# Side-chain recognition between a minibinder and a tetratricopeptide repeat protein

The target, a tetratricopeptide repeat protein from Phycisphaerae: MSDIHDRIERFENMATADPSNDMAHFSLGTAYFDAGKFAQAADSFQTCVGLNADMTRAMELGGSALMQAGQASEAETLLRRGFMQASSRGEMRVKDGIAAILKAAGLPIPEMESGSAPKSEGGKPLGGPPLPGPIGAWIAEHILSDAWESWVAQGTKVINELRLDFSREEDQQVYEDYMAEFLRIPKEIIEQDRAHKEKVNQS

The starting design, a helical minibinder of 84 residues: SEDEDEERRELLRNLFQVYLMYYGRYFYYEAKKNGGSLEEAEALKEKLKDALEKLIKELENSDDDMSTVIRKIVKFLRDFVESQ

The predicted pose of the binder on its target:
């Protein structure tokens, strides 16, 4: 898993250089999670949540990591917080993901949610795809304005902190990976969108 | 303040790069898929670049909140694609 080791090293360096960077801790958490290092992933996601209380995806992944590290009580607390926040912001895929984790662990699903998509004052449809292709269509259908605005702000941090250069295919992929994780975009949508890339060769 | 103005400009410049990347790849892919000219795809990307740059400069100087700014960009991109 050469990619996973490179990712861990890259984001460990970023978190060391700027310990208050919430995106660095989120990225490190996902790298540890993918590597099966669940205790380290949980620490990174909890640090991320402490720096950015609005990042429900970090609550979902942190709760999952805590469960797998044997810390069910801390996991439940974080997952319930994430469920309530994702529900109120119209982040339905994150909400459903958290619900699935709680159900699999035999824990109660919070009862504030009943049946329909949230209609909070900040959760409006975007009015059309913000990006072309399958990813843009999916975002227009599933992501409300508050969640998209949150990603735009986080995506700017990703570009600035990692010093992304979009002339490089690798850097385009880093941006897309962050977006997919933040918004919980299904892998099948990401795969469909890959067919639109000019060059997919990483050799 | 100057700091807030600079943060807004930086956000909009980054969005500009993101949209140009995604739409540039899309135009290239559509041309390749349909046997079209890559020259036409490049011209369309340049047309988008010019129009989006003008919009971004207007938005940098507007009083709109970021929610309104983002919705205006989404509408512009939809209208641009539909007009082609």
């Amino acid at each position: 898993m050469s990619d996973i080791h490179d990712r861990i090293e890259r984001f460990e360096n970023m978190a060391t250089a700027d310990p208050s960077n919430d995106m660095a801790h989120f990225s490190l958490g996902t790298a540890y999670f993918d590597a099966g290092k669940f205790a380290q992933a949980a620490d990174s996601f909890q640090t991320c949540v402490g720096l950015n209380a609005d990042m429900t995806r970090a609550m979902e992944l942190g709760g999952s990591a805590l469960m797998q590290a044997g810390q069910a009580s801390e996991a439940e607390t974080l997952l319930r917080r994430g469920f309530m926040q994702a529900s109120s912001r119209g982040e339905m895929r994150v909400k459903d993901g958290i619900a699935a984790i709680l159900k699999a662990a035999g824990l109660p699903i919070p009862e504030m949610e009943s049946g329909s998509a949230p209609k909070s004052e900040g959760g409006k449809p975007l009015g059309g795809p913000p990006l072309p292709g399958p990813i843009g269509a999916w975002i227009a259908e599933h992501i409300l304005s508050d969640a998209w605005e949150s990603w735009v702000a986080q995506g700017t941090k990703v570009i600035n902190e990692l010093r992304l250069d979009f002339s490089r295919e690798e850097d385009q992929q880093v941006y897309e990976d962050y977006m997919a994780e933040f918004l919980r975009i299904p892998k099948e949508i990401i795969e469909q969108d890959r067919a639109h890339k000019e060059k997919v060769n990483q050799s | 303040s100057e700091d807030e103005d600079e943060e807004r400009r930086e956000l909009l410049r980054n969005l500009f790069q993101v949209y140009l990347m995604y739409y540039g790849r899309y135009f290239y892919y559509e041309a390749k898929k349909n046997g079209g000219s890559l020259e036409e795809a490049e011209a369309l990307k340049e047309k988008l670049k010019d129009a989006l740059e003008k919009l971004i400069k207007e938005l940098e100087n507007s009083d709109d909140d970021m929610s309104t700014v983002i919705r205006k960009i989404v509408k512009f991109l939809r209208d641009f694609v539909e007009s082609q």

The site combined target helices with a loop rich in glycine and proline, running from K124 to P132. Helix 1 of the binder supplied most of the contacts. Its L11 and L15 lay against target V152, its Q17, V18 and M21 against F166, and its Y19, Y22, Y23 and Y26 along L131 and P132, while its R25 formed a salt bridge with E176. Helix 3 met target E149, V152 and the loop. Throughout, residues numbered above 100 belong to the target and the rest to the binder.

All structures and binding effects described here came from computation, not from experiment. Each variant was made from, and compared with, the best design up to that point, called the working design.

1. The predicted outcome of L11I, relative to the starting design, was a draw. In helix 1, leucine had touched target V152, whereas isoleucine, which branches closer to the backbone, touched T156. Binder Y22 gained a hydrogen bond to E176, N14 lost one to N160, and R71 came near the like charge of target K124. These changes may have offset one another, and the substitution was not kept.

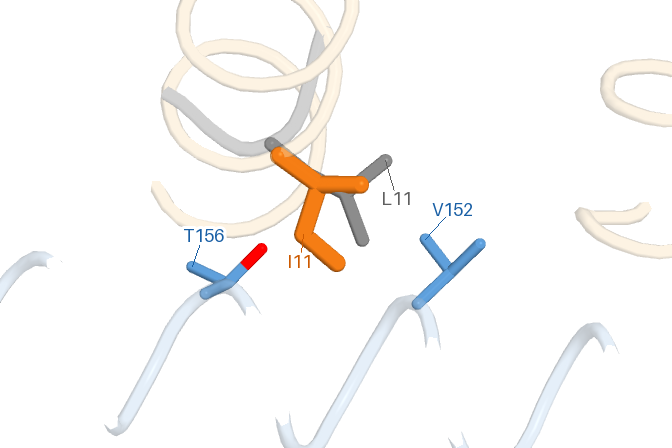
L11I beside target V152 and T156, with the old side chain in gray, the new one in orange and the target residues in blue. Throughout, dashed lines are the polar contacts of just the one model drawn; the discussion ignores those that don't recur across predictions.

2. With Y28N in place, modelled binding was about the same as for the working design. Neither the tyrosine nor the smaller asparagine held a steady contact with the target from this position in helix 1, so the ring apparently had little to contribute. Y28 stayed.

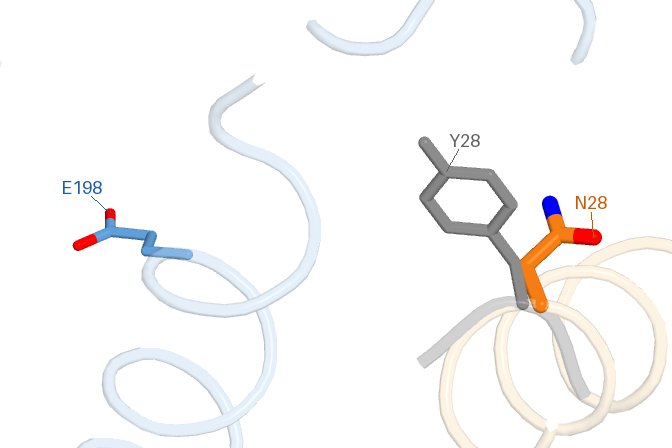
Y28N, shown with target E198.

3. On making Y23F, predicted affinity stayed level. Phenylalanine lay against target L131 and P132 just as tyrosine had, suggesting that this nonpolar stretch of loop made use of the ring and had no need of the hydroxyl. The working design was unchanged.

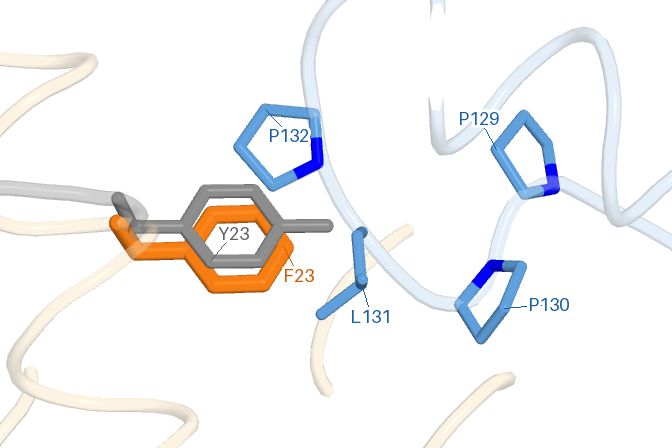
Y23F beside the target loop from P129 to P132.

4. For Q17K, binding was expected to rise. Both side chains rested on target F166, in a loop between helices. Lysine can lay its methylene groups along an aromatic ring and bring a positive charge near the ring face, but the contacts were unchanged and did not explain the gain. K17 entered the working design.

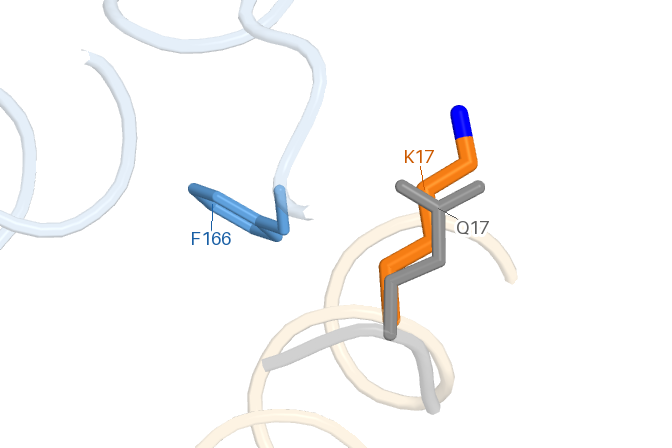
Q17K beside target F166.

5. The computed result of Y23I was a loss against the working design. Isoleucine still reached target P132 but no longer L131. Binder Y22 also lost its contact with Y175, although I70 gained one with W148. Since phenylalanine had been tolerated, greasiness alone seemed insufficient here, and the reach and flat face of a ring probably mattered. Y23 was retained.

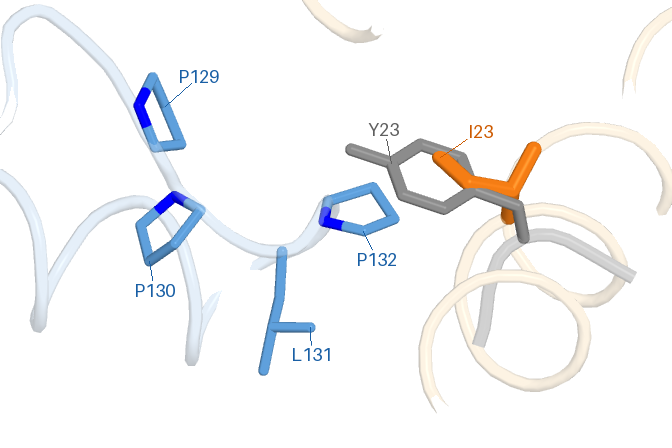
Y23I against target residues P129 to P132.

6. With E30M, binding was predicted to be weaker than for the working design. Neither residue at this helix 1 position touched the target steadily, so the contacts offered no explanation. Removing a charge might have acted indirectly, through the binder's own structure or its electrostatics. The variant was set aside.

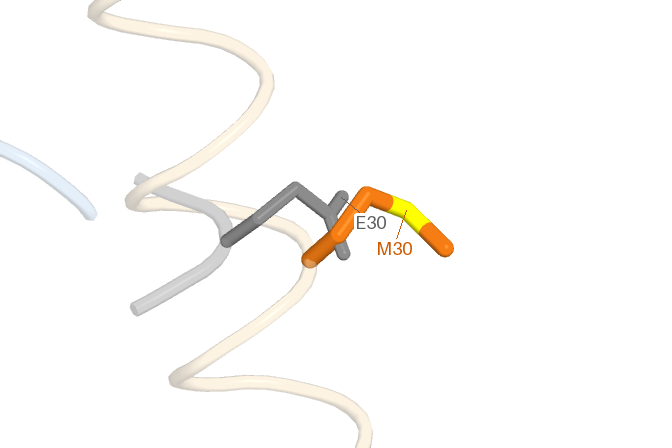
E30M, with no target residue close enough to be drawn.

7. Under Y22E/V74R/R78W, affinity was expected to stay put. Glutamate at 22 kept contact with target L131 and P132, but gave up the tyrosine's packing on Y175 and E176 and placed a negative charge near E176. In helix 3, R74 preserved the valine's contact with P130 and added packing and a backbone hydrogen bond at L126. W78 traded the arginine's hydrogen bond to the G127 backbone for one to the P129 backbone, and lay along G127 to P129. A fuller hold on the loop may have balanced a cost at 22, but the effects could not be separated. None of the three was kept.

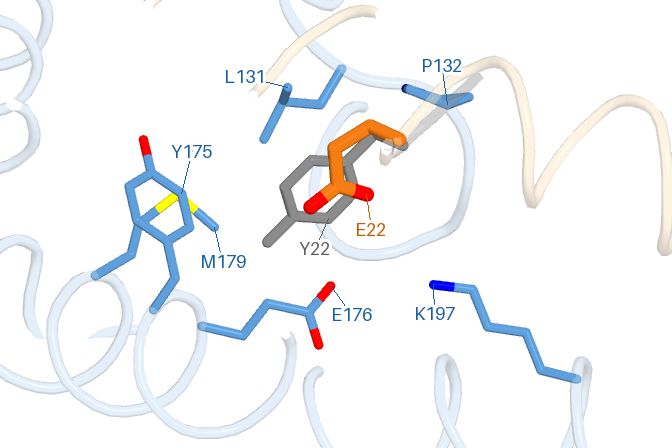
Y22E among target L131, P132, Y175, E176, M179 and K197.

8. For K17F/R25F/Y28E, modelled binding fell. F17 only grazed target F166, on which lysine had rested. F25 touched Q172 but could form neither the arginine's hydrogen bond to it nor the salt bridge with E176, though the like-charge approach to K197 was gone. E28 met V200, where tyrosine had only brushed N201. Elsewhere, binder K32 gained a hydrogen bond to the V200 backbone, N14 lost its bond to N160, and Y22 left Y175 and E176. The lost polar pairings were a plausible cause, but no single substitution could be blamed. All three were dropped.

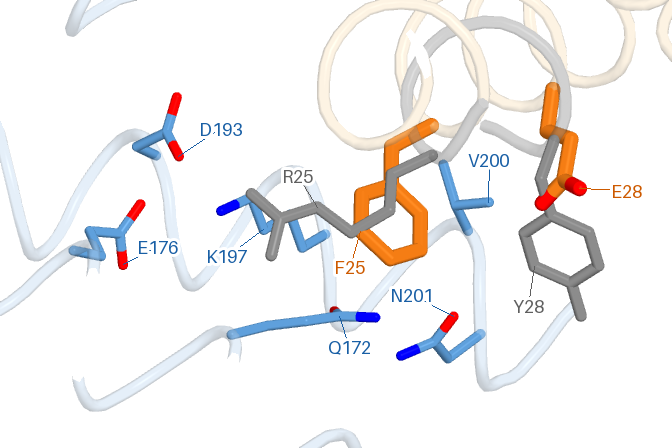
R25F and Y28E near target Q172, E176, D193, K197, V200 and N201.

9. Against the working design, the predicted outcome of L11I/K32R/V74A was a gain. Position 11 again moved from target V152 to T156, and position 32 moved from V200 to S203 at the end of the target chain. In helix 3, alanine gave up the valine's contact with P130, and R78 lost its hydrogen bond to the G127 backbone. These contacts did not account for the improvement. L11I alone had been neutral in an earlier background, and the other two were never tested singly, so the credit belonged to the set. All three were carried forward.

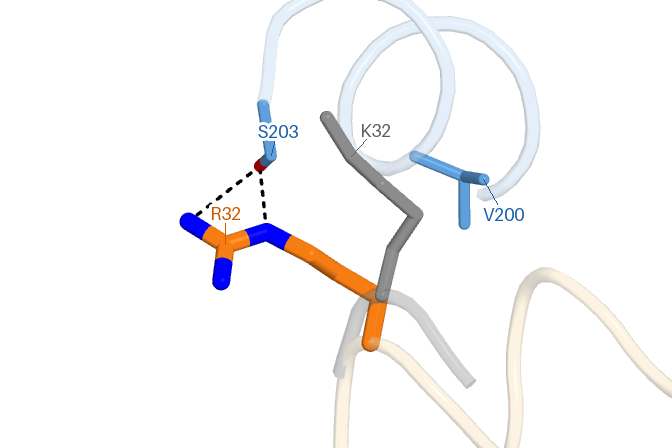
K32R beside target V200 and S203.

10. With Y23W in place, computed binding was stronger than for the working design. The tyrosine had by then been touching only target P132, whereas tryptophan covered P130, L131 and P132 and formed a hydrogen bond to the P130 backbone. Its indole offers both a broad face for proline rings and an NH for an exposed carbonyl, which probably explained the advantage. Binder I11 also gained V152 and A153, and Y19 gained P130, although hydrogen bonds from N14 to N160 and from S67 to E149 were lost. W23 was adopted.

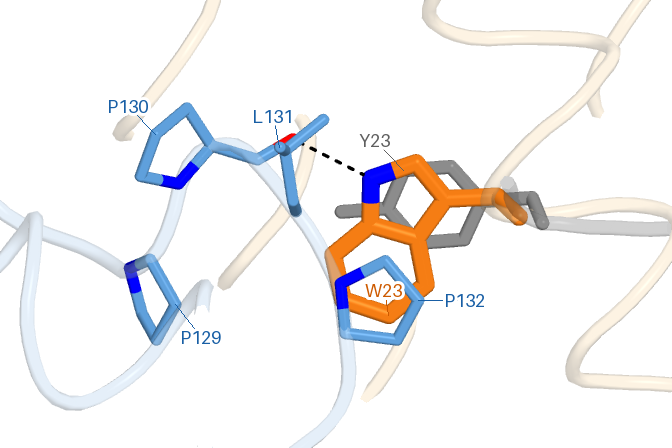
Y23W alongside target P129, P130, L131 and P132.

11. After Y19M, predicted affinity remained about where it was. Tyrosine had spanned target P130, L131 and W148 and formed a hydrogen bond with W148, while methionine kept only P130. Binder I70 picked up L126 and S145, and R78 lost its packing on G128. The new helix 3 contacts may have compensated, or the tyrosine may have mattered less than its contacts implied. Y19 stayed.

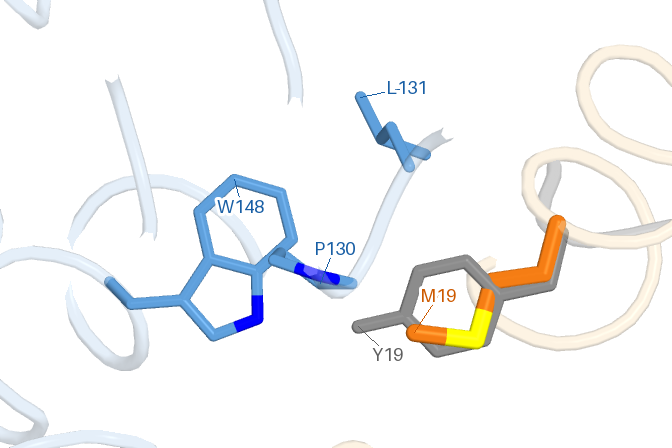
Y19M near target P130, L131 and W148.

12. For R78K, binding was expected to hold. Lysine preserved the charge and the packing on target G128, but not the hydrogen bond that arginine was again making to the G127 backbone. Binder K75 also lost contact with G127. Such contacts with a glycine-rich, probably flexible stretch seemed to be worth little. R78 was retained.

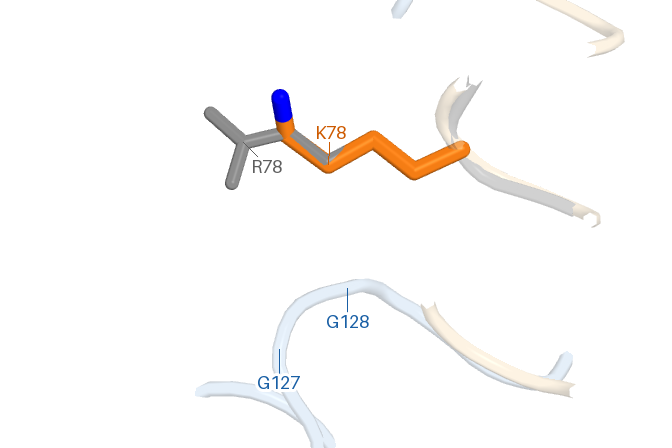
R78K beside target G127 and G128, with the old binder laid onto the new pose.

13. The modelled result of I11F was a large loss. Isoleucine had fitted against target V152, A153 and T156. Phenylalanine kept V152 and A153 but exchanged T156 for E149, and binder K75 and R78 lost their packing on G127 and G128. Because both leucine and isoleucine had been accommodated, the rigid ring was probably too bulky for this helical surface, and it brought a nonpolar group against an acidic one. The variant was rejected.

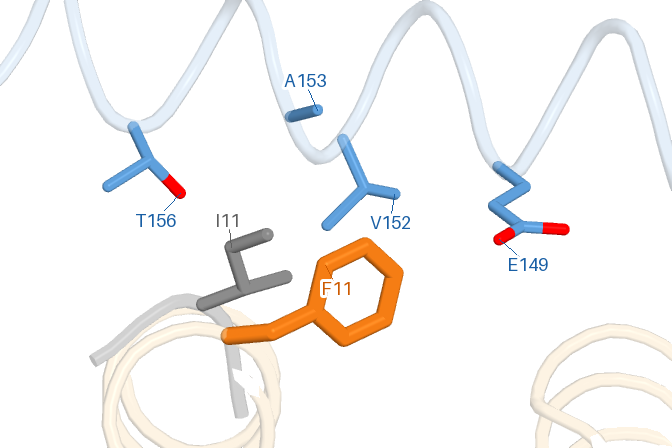
I11F against target E149, V152, A153 and T156.

14. With W23I/Y26M/I70V, predicted binding was far weaker than for the working design. Beforehand, W23 had covered target P130 to P132, Y26 had rested on P132, and I70 on W148 and E149. The variant could not be placed on the target reliably, so its contacts were unknown. Removing two rings from the proline-rich loop was a likely contributor, in keeping with the earlier Y23I result, but the share of each substitution was unresolved. None was kept.

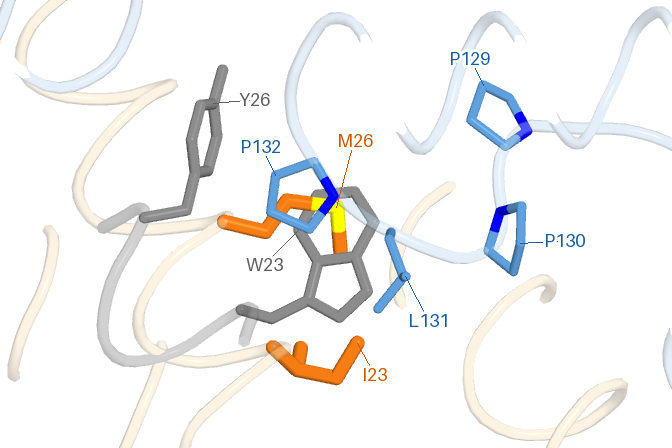
W23I and Y26M, shown with target P129 to P132.

15. On making L15F/R32T/L77Y, computed affinity dropped sharply. The binder shifted on the target, and F15 met W148 where leucine had met V152. T32 lost the arginine's faint touch on V200 and N201, and Y77 lost the leucine's contact with P130. Binder Y19 parted from W148 and Y22 from Y175. New contacts, from Y22 to I135 and from R25 to K197 and D193, the last a salt bridge, evidently did not compensate. Larger rings at 15 and 77 may have forced the shift, though neither was tested alone. The variant was discarded.

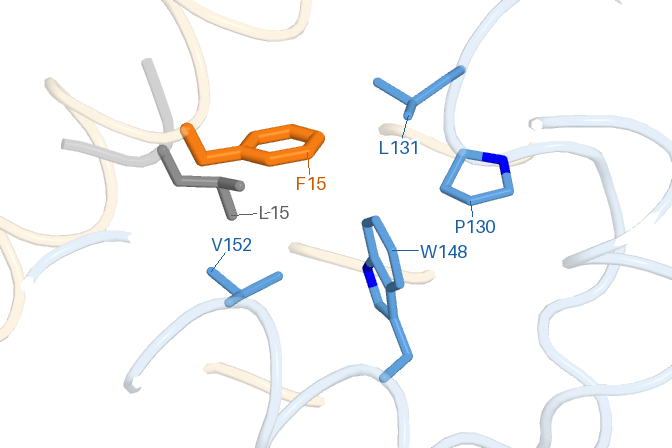
L15F near target P130, L131, W148 and V152.

16. For K33D, modelled binding held steady. Lysine had touched target V200, whereas aspartate touched K199 without forming a salt bridge, and binder I11 lost contact with V152. Tolerance of a charge reversal suggested that this edge of the interface had little charge preference. K33 stayed.

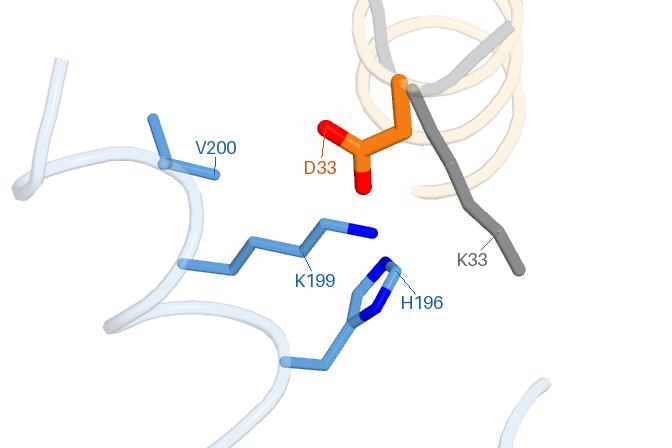
K33D near target H196, K199 and V200.

17. The predicted outcome of Y29V was no real change. Valine kept the contact with target V200 and exchanged K197 for H196, which binder K33 also reached. A small nonpolar side chain apparently served as well as a ring against this last target helix. The working design was left as it stood.

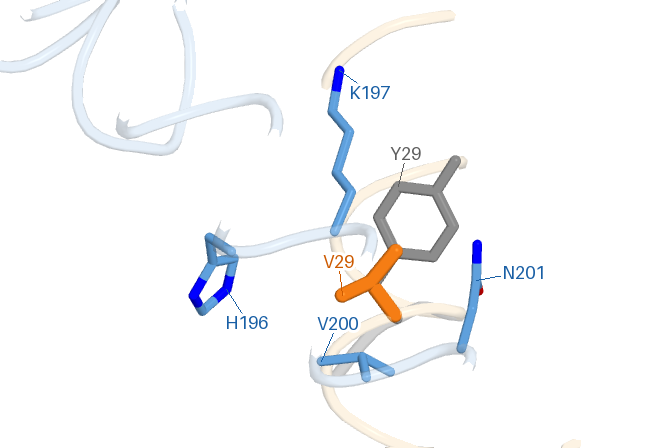
Y29V beside target H196, K197, V200 and N201.

The best design overall was the one reached in variant 10, carrying L11I/Q17K/Y23W/K32R/V74A. It was predicted to bind far better than the starting design, and its interface was modelled with confidence.

Its sequence: SEDEDEERREILRNLFKVYLMYWGRYFYYEARKNGGSLEEAEALKEKLKDALEKLIKELENSDDDMSTVIRKIAKFLRDFVESQ

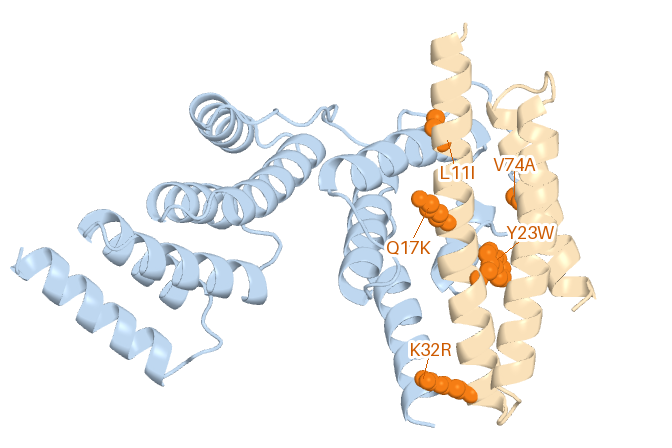
The whole final complex, with the target in pale blue, the binder in pale orange and the side chains that differ from the start as orange spheres.

Taken together, the predictions favored an interface carried by binder helix 1, with helix 3 in support. The clearest preference was for an aromatic side chain at 23 against target P130 to P132: tryptophan did best, tyrosine and phenylalanine were comparable, and isoleucine was worse. Position 11 called for a branched aliphatic residue against V152, A153 and T156, and lysine was preferred to glutamine at 17, beside F166. R32 and A74 were favored only as part of a set with I11.

More tentatively, the predictions supported keeping arginine at 25 for target Q172 and E176, tyrosine at 26 for P132, and L15, I70 and L77 as nonpolar packing residues, since these were replaced only in combinations that lost ground. Binder V18, M21 and Y22 covered F166, Q172 and Y175, but their individual worth was not established. Positions 19, 28, 29, 33 and 78 accepted the single substitutions tried. The changes to avoid, on these predictions, were a bulky ring at 11, loss of the ring at 23, and methionine in place of E30, even though that residue made no steady contact with the target.